Scientist: The target is SKA complex subunit 1 from Neognathae, with this sequence: MKGRLTYDQINAVVQEINKAVVGKYKIMYQPLKSMSVPARNLYHRFMEEENKDTRGVFFIVEADIKEFTQLKLDKRFHSILNILRHCQRLREVRSSKLIRYVIC

The starting minibinder is: MSVEELERRIEEDEGFREAARNPNGALSLIIDEEVESGRYSDEEIIRMLEVILRYQSSPNIARLMREIVLEIIREERQ

Structure prediction before any mutation:
């Protein structure tokens, strides 16, 4: 039977999600003048992704997970996200263009 | 703003206290103040962070806030 999820596998994804959050917000808090061109491009994307439902909270999108981690965004990853959502470790804010994962 | 002024405002100003519960906004406040002034030691920044963390009910959020601040401090020292 494929895909029995272990506690260690879930914890590994949690650690990688936290890595993406730290990576994103570390960039958001840098002075814009000190940023490299790639960092400035990321900063502008982060600002564009902000909306009224995510102001003030920590959130990431799949692009952040791809940018800051080596996780594969496959069926197992999404199963773990569902577990984390049921455990209230994150919630989804969905729009027509983008799913935002708010860290709880 | 000083650590003492931060403590006073959070205790006395309900609107400011509510804003300080927003983890992203609260960190932005600390970090923008530190970067613009350049007058705060790492110890003072951590003291400000601990004041704000008193108002976070989520241990996961508090851990993330600490990790972000410590990483910023570490990179500034390099």

All structures and effects on binding here are a model's predictions, presumably reasonable guesses but not measurements.

What does the binder change Glu71→Arg do?

Colleague: It is predicted to diminish binding greatly. In the starting design, our template, Glu71 on helix 5 lies against target Val22 and forms a salt bridge with target Lys26. Arginine puts a positive charge beside that lysine, which may be why the variant has no reliable placement on the target.

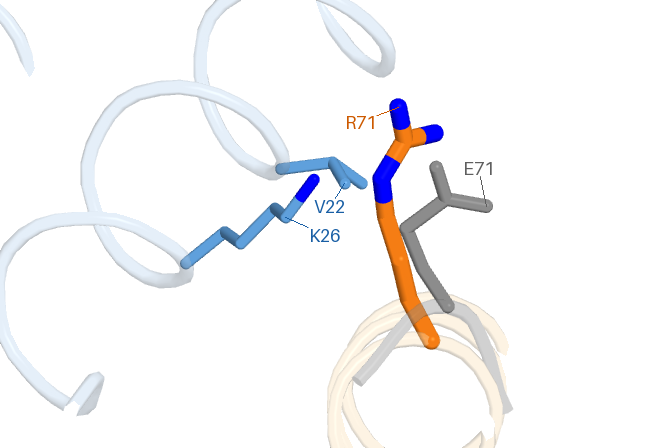
Binder Glu71→Arg near target Val22 and Lys26, with the old side chain gray, the new one orange and target residues blue. These views use one predicted model apiece and draw its polar contacts as dashes; the text counts only contacts that most of the models share.

Scientist: What about Arg63→Val, on the same helix?

Colleague: That is predicted to be tolerated, with no real gain, so the template stays. Binder Arg63 sits near the like charge of target Arg89, while valine makes no lasting contact. Any repulsion between the arginines apparently costs little.

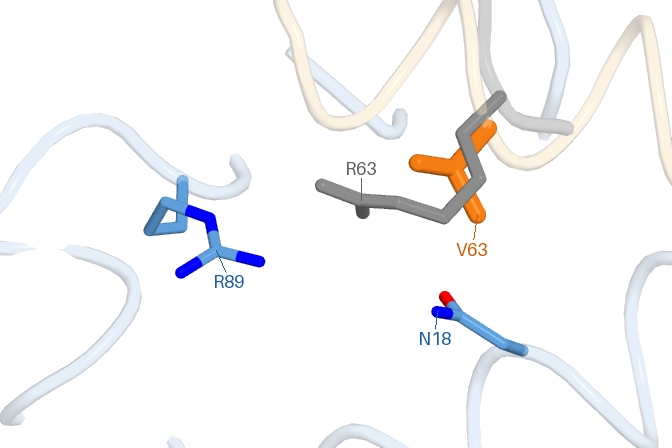
Binder Arg63→Val with target Asn18 and Arg89.

Scientist: And Ile61→Lys together with Ile68→Phe?

Colleague: Predicted affinity falls sharply. Both helix 5 isoleucines rest on target Phe58, with Ile61 also touching target Ile103 and Cys104, and Ile68 target Val22 and Tyr29. The variant has no convincing bound structure. Lysine may bring charge into a greasy patch, or phenylalanine may be too bulky, but their effects can't be separated.

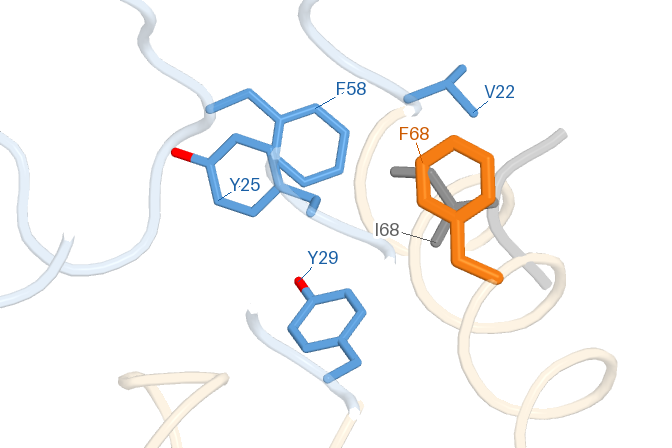
Binder Ile68→Phe with target Val22, Tyr25, Tyr29 and Phe58.

Scientist: How does Ile68→Arg fare alone?

Colleague: It is expected to hurt badly. Isoleucine suits the nonpolar surface of target Val22, Tyr29 and Phe58, where burying arginine's charge is probably costly. The new complex is too uncertain to show where the arginine goes.

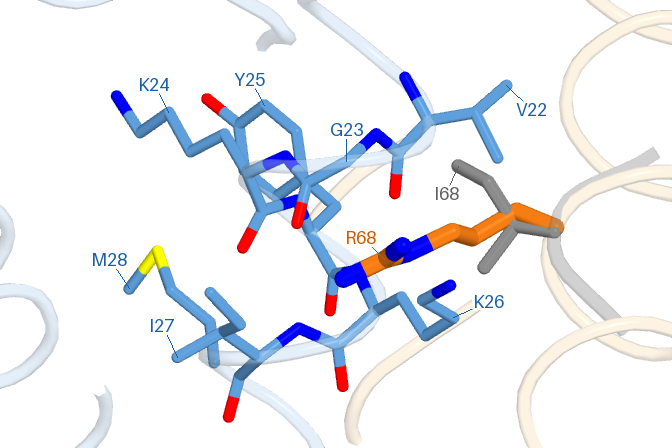
Binder Ile68→Arg, overlaid on the template's pose, with target residues Val22 through Met28.

Scientist: What happens with Val35→Arg, on helix 3?

Colleague: It is predicted to boost binding, and this variant becomes the template. Valine only grazes target Pro31. Arginine lies against that proline and hydrogen bonds to the backbone of target Tyr29, so its length seems to bridge a gap at the end of the target helix.

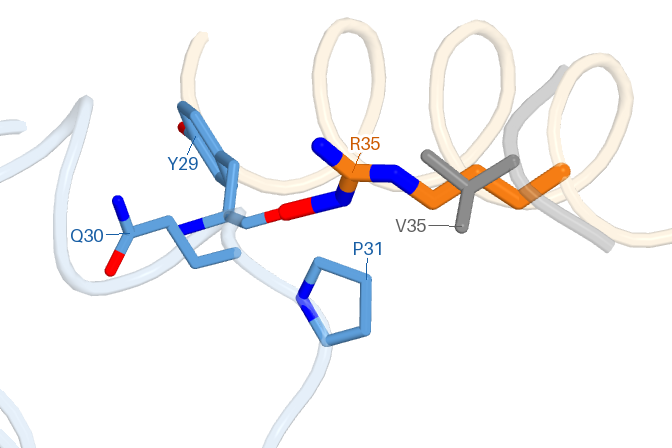
Binder Val35→Arg with target Tyr29, Gln30 and Pro31.

Scientist: Suppose it also gets Pro23→Phe and Asn60→Gln.

Colleague: That is expected to be a much weaker binder. Pro23, at the start of binder helix 3, sits on target Phe58, whereas phenylalanine only brushes target Tyr29 and Gly56. On helix 5, glutamine loses Asn60's hydrogen bond to target Arg89. Hydrogen bonds from the backbone of binder Asn24 to target Tyr29 and from binder Ser58 to target Cys104 also vanish. Either larger side chain might be unseating its neighbours.

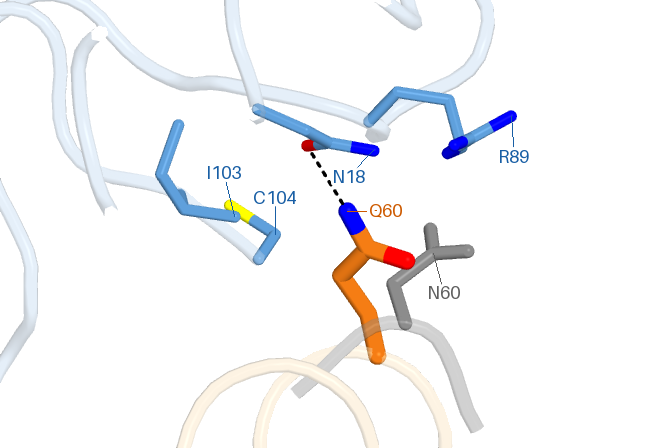
Binder Asn60→Gln with target Asn18, Arg89, Ile103 and Cys104.

Scientist: What do Ala19→Val and Asn24→Thr do?

Colleague: Predicted affinity rises, and both join the template. Like asparagine, binder Thr24 nestles among target Tyr25, Gly56, Val57 and Phe58, and its backbone hydrogen bonds persist. Its side chain, however, bonds to the backbone of target Gly56 instead of to target Tyr29. Binder Glu67 also gains contact with target Val22. Position 19, on binder helix 2, has no steady contact either way, so threonine is the likelier contributor, though it isn't tested alone.

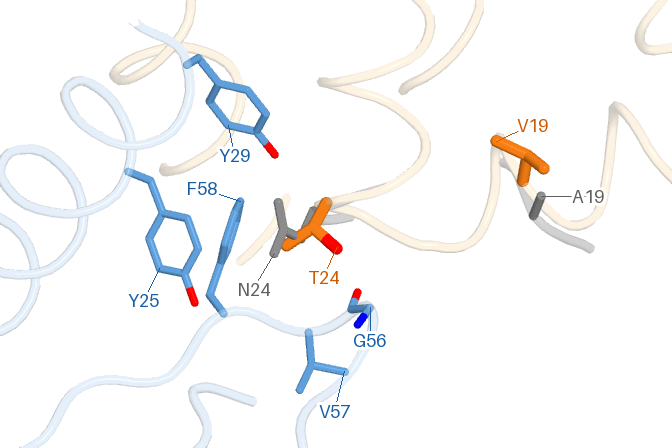
Binder Asn24→Thr and Ala19→Val with target Tyr25, Tyr29, Gly56, Val57 and Phe58.

Scientist: How about Ile61→Thr, Glu67→Phe and Glu75→Met, all on helix 5?

Colleague: Together they are expected to hurt. Threonine keeps target Phe58 but loses target Ile103 and Cys104. Phenylalanine touches target Val22, as glutamate does. Methionine reaches target Lys26 and Gln30 but cannot keep Glu75's salt bridge to the lysine. The lost packing or the lost charge pairing could each be responsible.

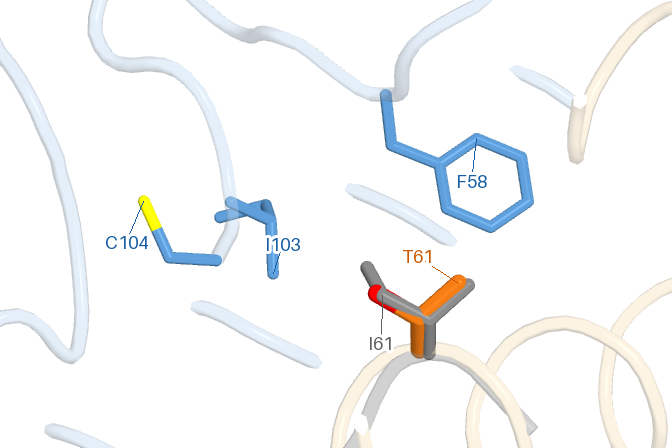
Binder Ile61→Thr with target Phe58, Ile103 and Cys104.

Scientist: And Pro23→Arg by itself?

Colleague: It is predicted to be very damaging. Arginine retains proline's contact with target Phe58 and even adds hydrogen bonds to the backbones of target Gly56 and Ile103. But binder Thr24 loses its side-chain bond to target Gly56 and its contact with target Val57. Proline's rigid ring may hold this segment in a shape that matters more than the added bonds.

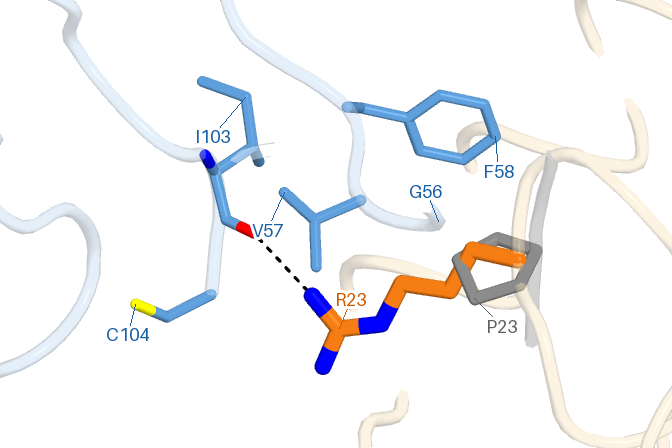
Binder Pro23→Arg with target Gly56, Val57, Phe58, Ile103 and Cys104.

Scientist: What comes of Ile61→Met?

Colleague: Predicted affinity falls. Both side chains touch target Phe58, Ile103 and Cys104, so the contacts don't explain it. Perhaps branched isoleucine fits more snugly than flexible methionine.

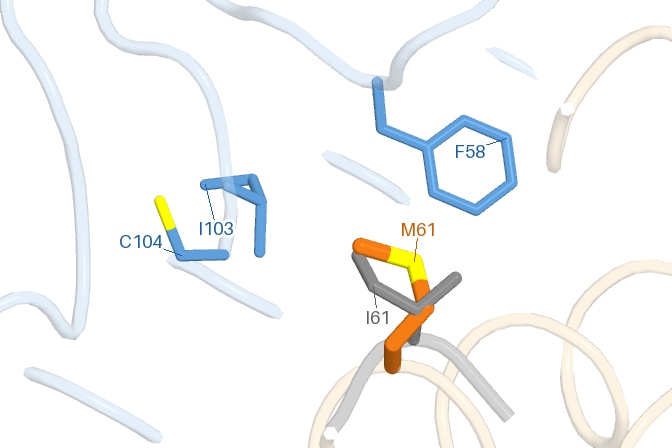
Binder Ile61→Met with target Phe58, Ile103 and Cys104.

Scientist: And Ser37→Thr, on helix 3?

Colleague: Predicted binding is essentially unchanged, and the template keeps serine. Neither residue steadily engages the target, so the extra methyl group presumably has little to act on.

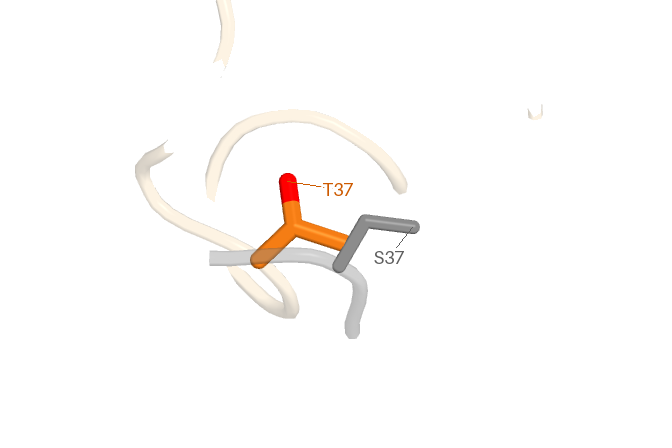
Binder Ser37→Thr, with no target residue close enough to draw.

Scientist: What if Ile31→Met, Ser37→Thr and Ile52→Val come together?

Colleague: The combination is predicted to be advantageous, and all three enter the template. On binder helix 3, Met31 leans on target Tyr29 just as isoleucine does, while positions 37 and 52, the latter on helix 4, stay off the interface. Binder Arg35 now rests on target Tyr29 and moves its hydrogen bond to the backbone of target Met28. Binder Leu64 and Glu67 ease away from target Ile103 and Val22, respectively. Methionine may let helix 3 settle differently, but no single change can take the credit.

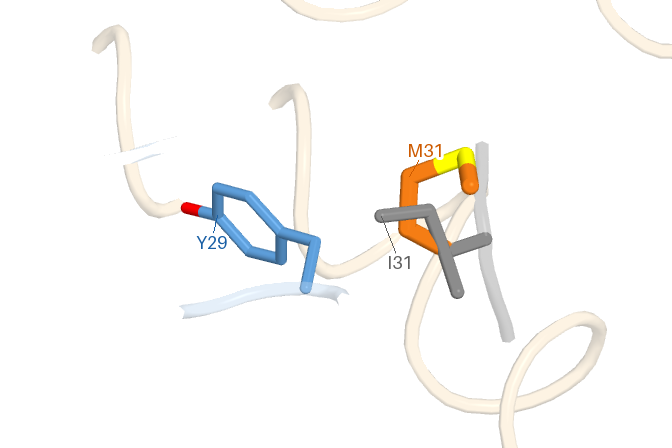
Binder Ile31→Met with target Tyr29.

Scientist: How does a variant with Thr24→Ser, Ile72→Val and Glu75→Asp compare?

Colleague: It is expected to be a weaker binder. Each side chain is one carbon smaller. Serine gives up target Val57 and the side-chain bond to target Gly56. Valine keeps target Lys26 but loses target Tyr29, and aspartate keeps the salt bridge to that lysine without lying against it. New contacts elsewhere, such as binder Ile68 with target Tyr29, apparently don't make up for the trimming.

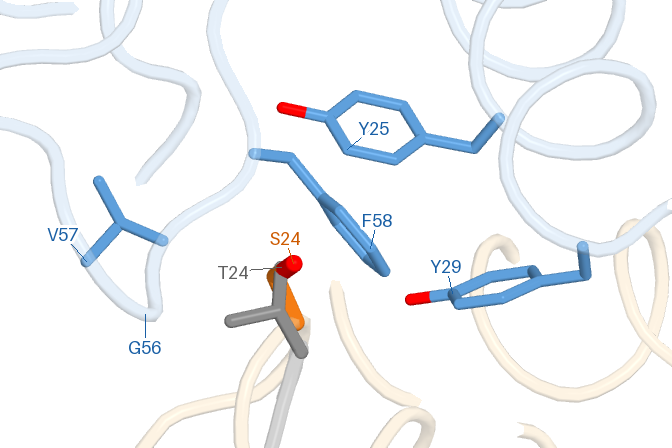
Binder Thr24→Ser with target Tyr25, Tyr29, Gly56, Val57 and Phe58.

Scientist: What about Gly25→Glu with Glu67→Arg?

Colleague: They are predicted to diminish binding severely, and no dependable complex emerges. In the template, Gly25 on helix 3 has no regular partner and Glu67 on helix 5 only skims target Val22, so the old contacts don't account for it.

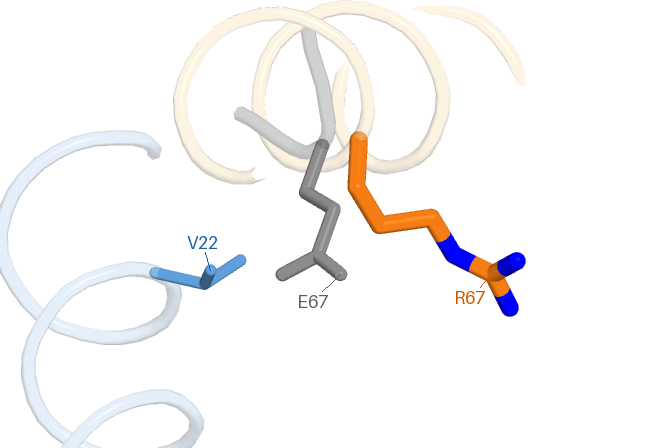
Binder Glu67→Arg, overlaid on the template's pose, with target Val22.

Scientist: And Pro23→Ile with Glu67→Leu?

Colleague: Predicted affinity drops steeply, leaving the new contacts uncertain. Binder Pro23 normally fits against target Gly56 and Phe58, while binder Glu67 hardly reaches the target. The result matches the other proline replacements, though leucine may share the blame.

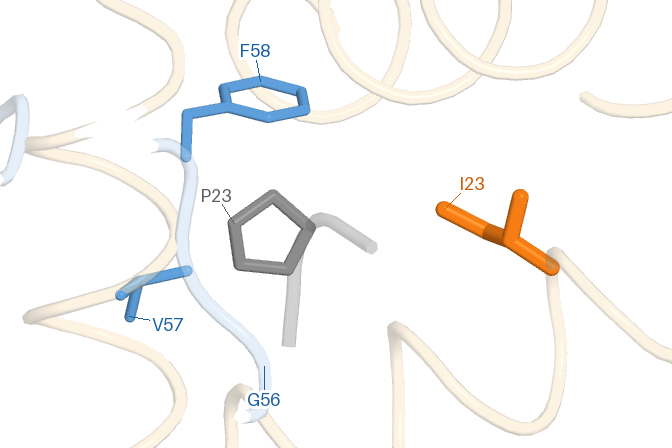
Binder Pro23→Ile, overlaid on the template's pose, with target Gly56, Val57 and Phe58.

Scientist: What does Glu71→Arg do on the current template?

Colleague: It is again expected to hurt greatly, with no trustworthy bound arrangement. Binder Glu71 still pairs with target Lys26 in this template, and the changes adopted elsewhere don't appear to offset reversing its charge.

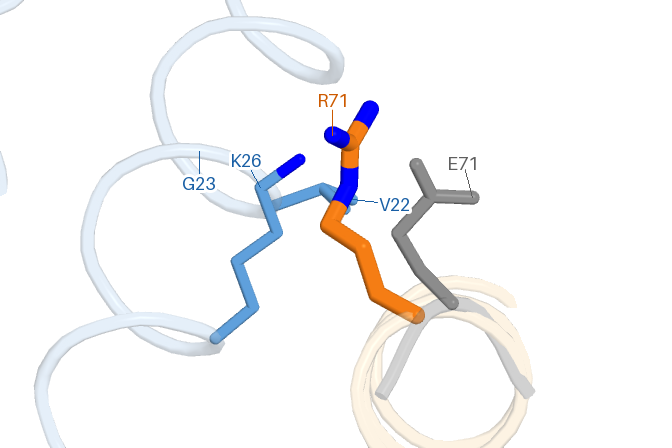
Binder Glu71→Arg, overlaid on the template's pose, with target Val22, Gly23 and Lys26.

Scientist: How about Gly25→Glu, Ser28→Gly and Glu67→Arg?

Colleague: That is predicted to be highly damaging, and the binder can't be placed with confidence. Binder Ser28 lightly touches target Tyr29, and glycine could loosen helix 3, but the other two changes already fare very poorly without it.

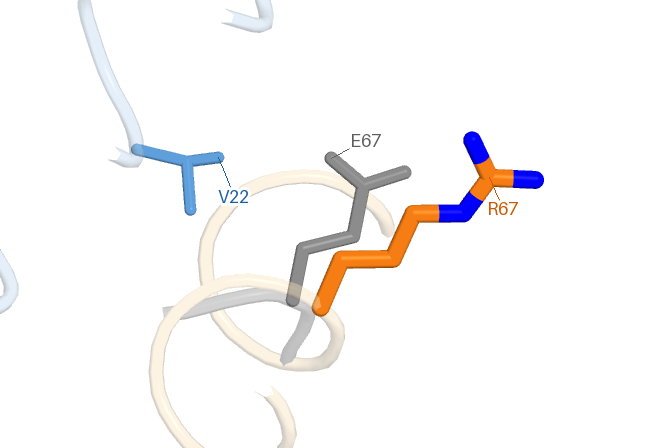
Binder Glu67→Arg in this variant, overlaid on the template's pose, with target Val22.

Scientist: And Gly25→Glu alone?

Colleague: It is predicted to be tolerated, without benefit, so the template stays. Where glycine has no steady contact, glutamate just reaches target Arg55 and Gly56. This points to Glu67→Arg, alone or in combination, as the trouble in the variants carrying both. Extra positive charge on helix 5 may suit the region around target Lys26 poorly, though no contact shows this.

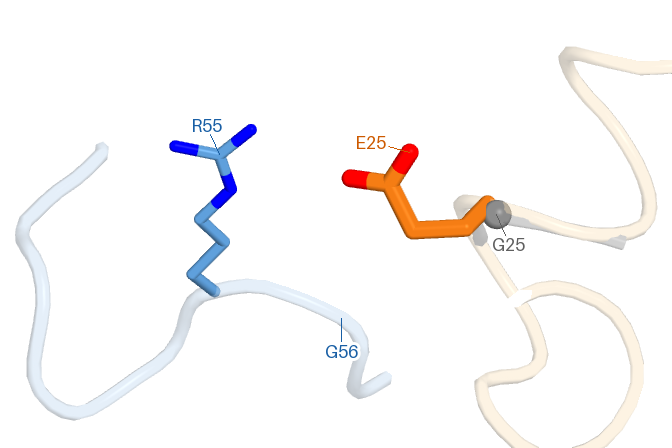
Binder Gly25→Glu with target Arg55 and Gly56.

Scientist: Which design comes out best overall?

Colleague: The template carrying Ala19→Val, Asn24→Thr, Ile31→Met, Val35→Arg, Ser37→Thr and Ile52→Val. It is expected to be a far stronger binder than the start, and its interface is modelled with confidence. Its sequence is: MSVEELERRIEEDEGFREVARNPTGALSLIMDEERETGRYSDEEIIRMLEVVLRYQSSPNIARLMREIVLEIIREERQ

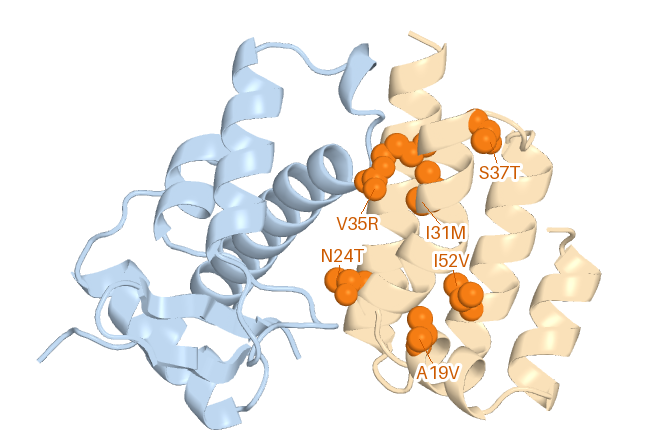
The final complex, with the target pale blue, the binder pale orange and side chains that differ from the start as orange spheres.

Scientist: So what does this target want from a binder?

Colleague: The predictions favor nonpolar cover for target Phe58, Tyr29 and their neighbours, supplied by binder Leu27, Met31, Ile61, Leu64, Met65, Ile68 and Ile72. Against the target's Gly56 loop, they favor proline at binder position 23 and probably threonine at 24, which both packs and hydrogen bonds. Around this core, binder Glu71 and Glu75 pair with target Lys26, binder Asn60 bonds to target Arg89 and Cys104, and the long binder Arg35 reaches the target backbone near Pro31.

They argue against replacing binder Pro23, and against positive charge at binder positions 68 and 71, and probably 61 and 67. Methionine is predicted to serve less well than isoleucine at 61, and shortening binder residues 24, 72 and 75 together is also expected to hurt.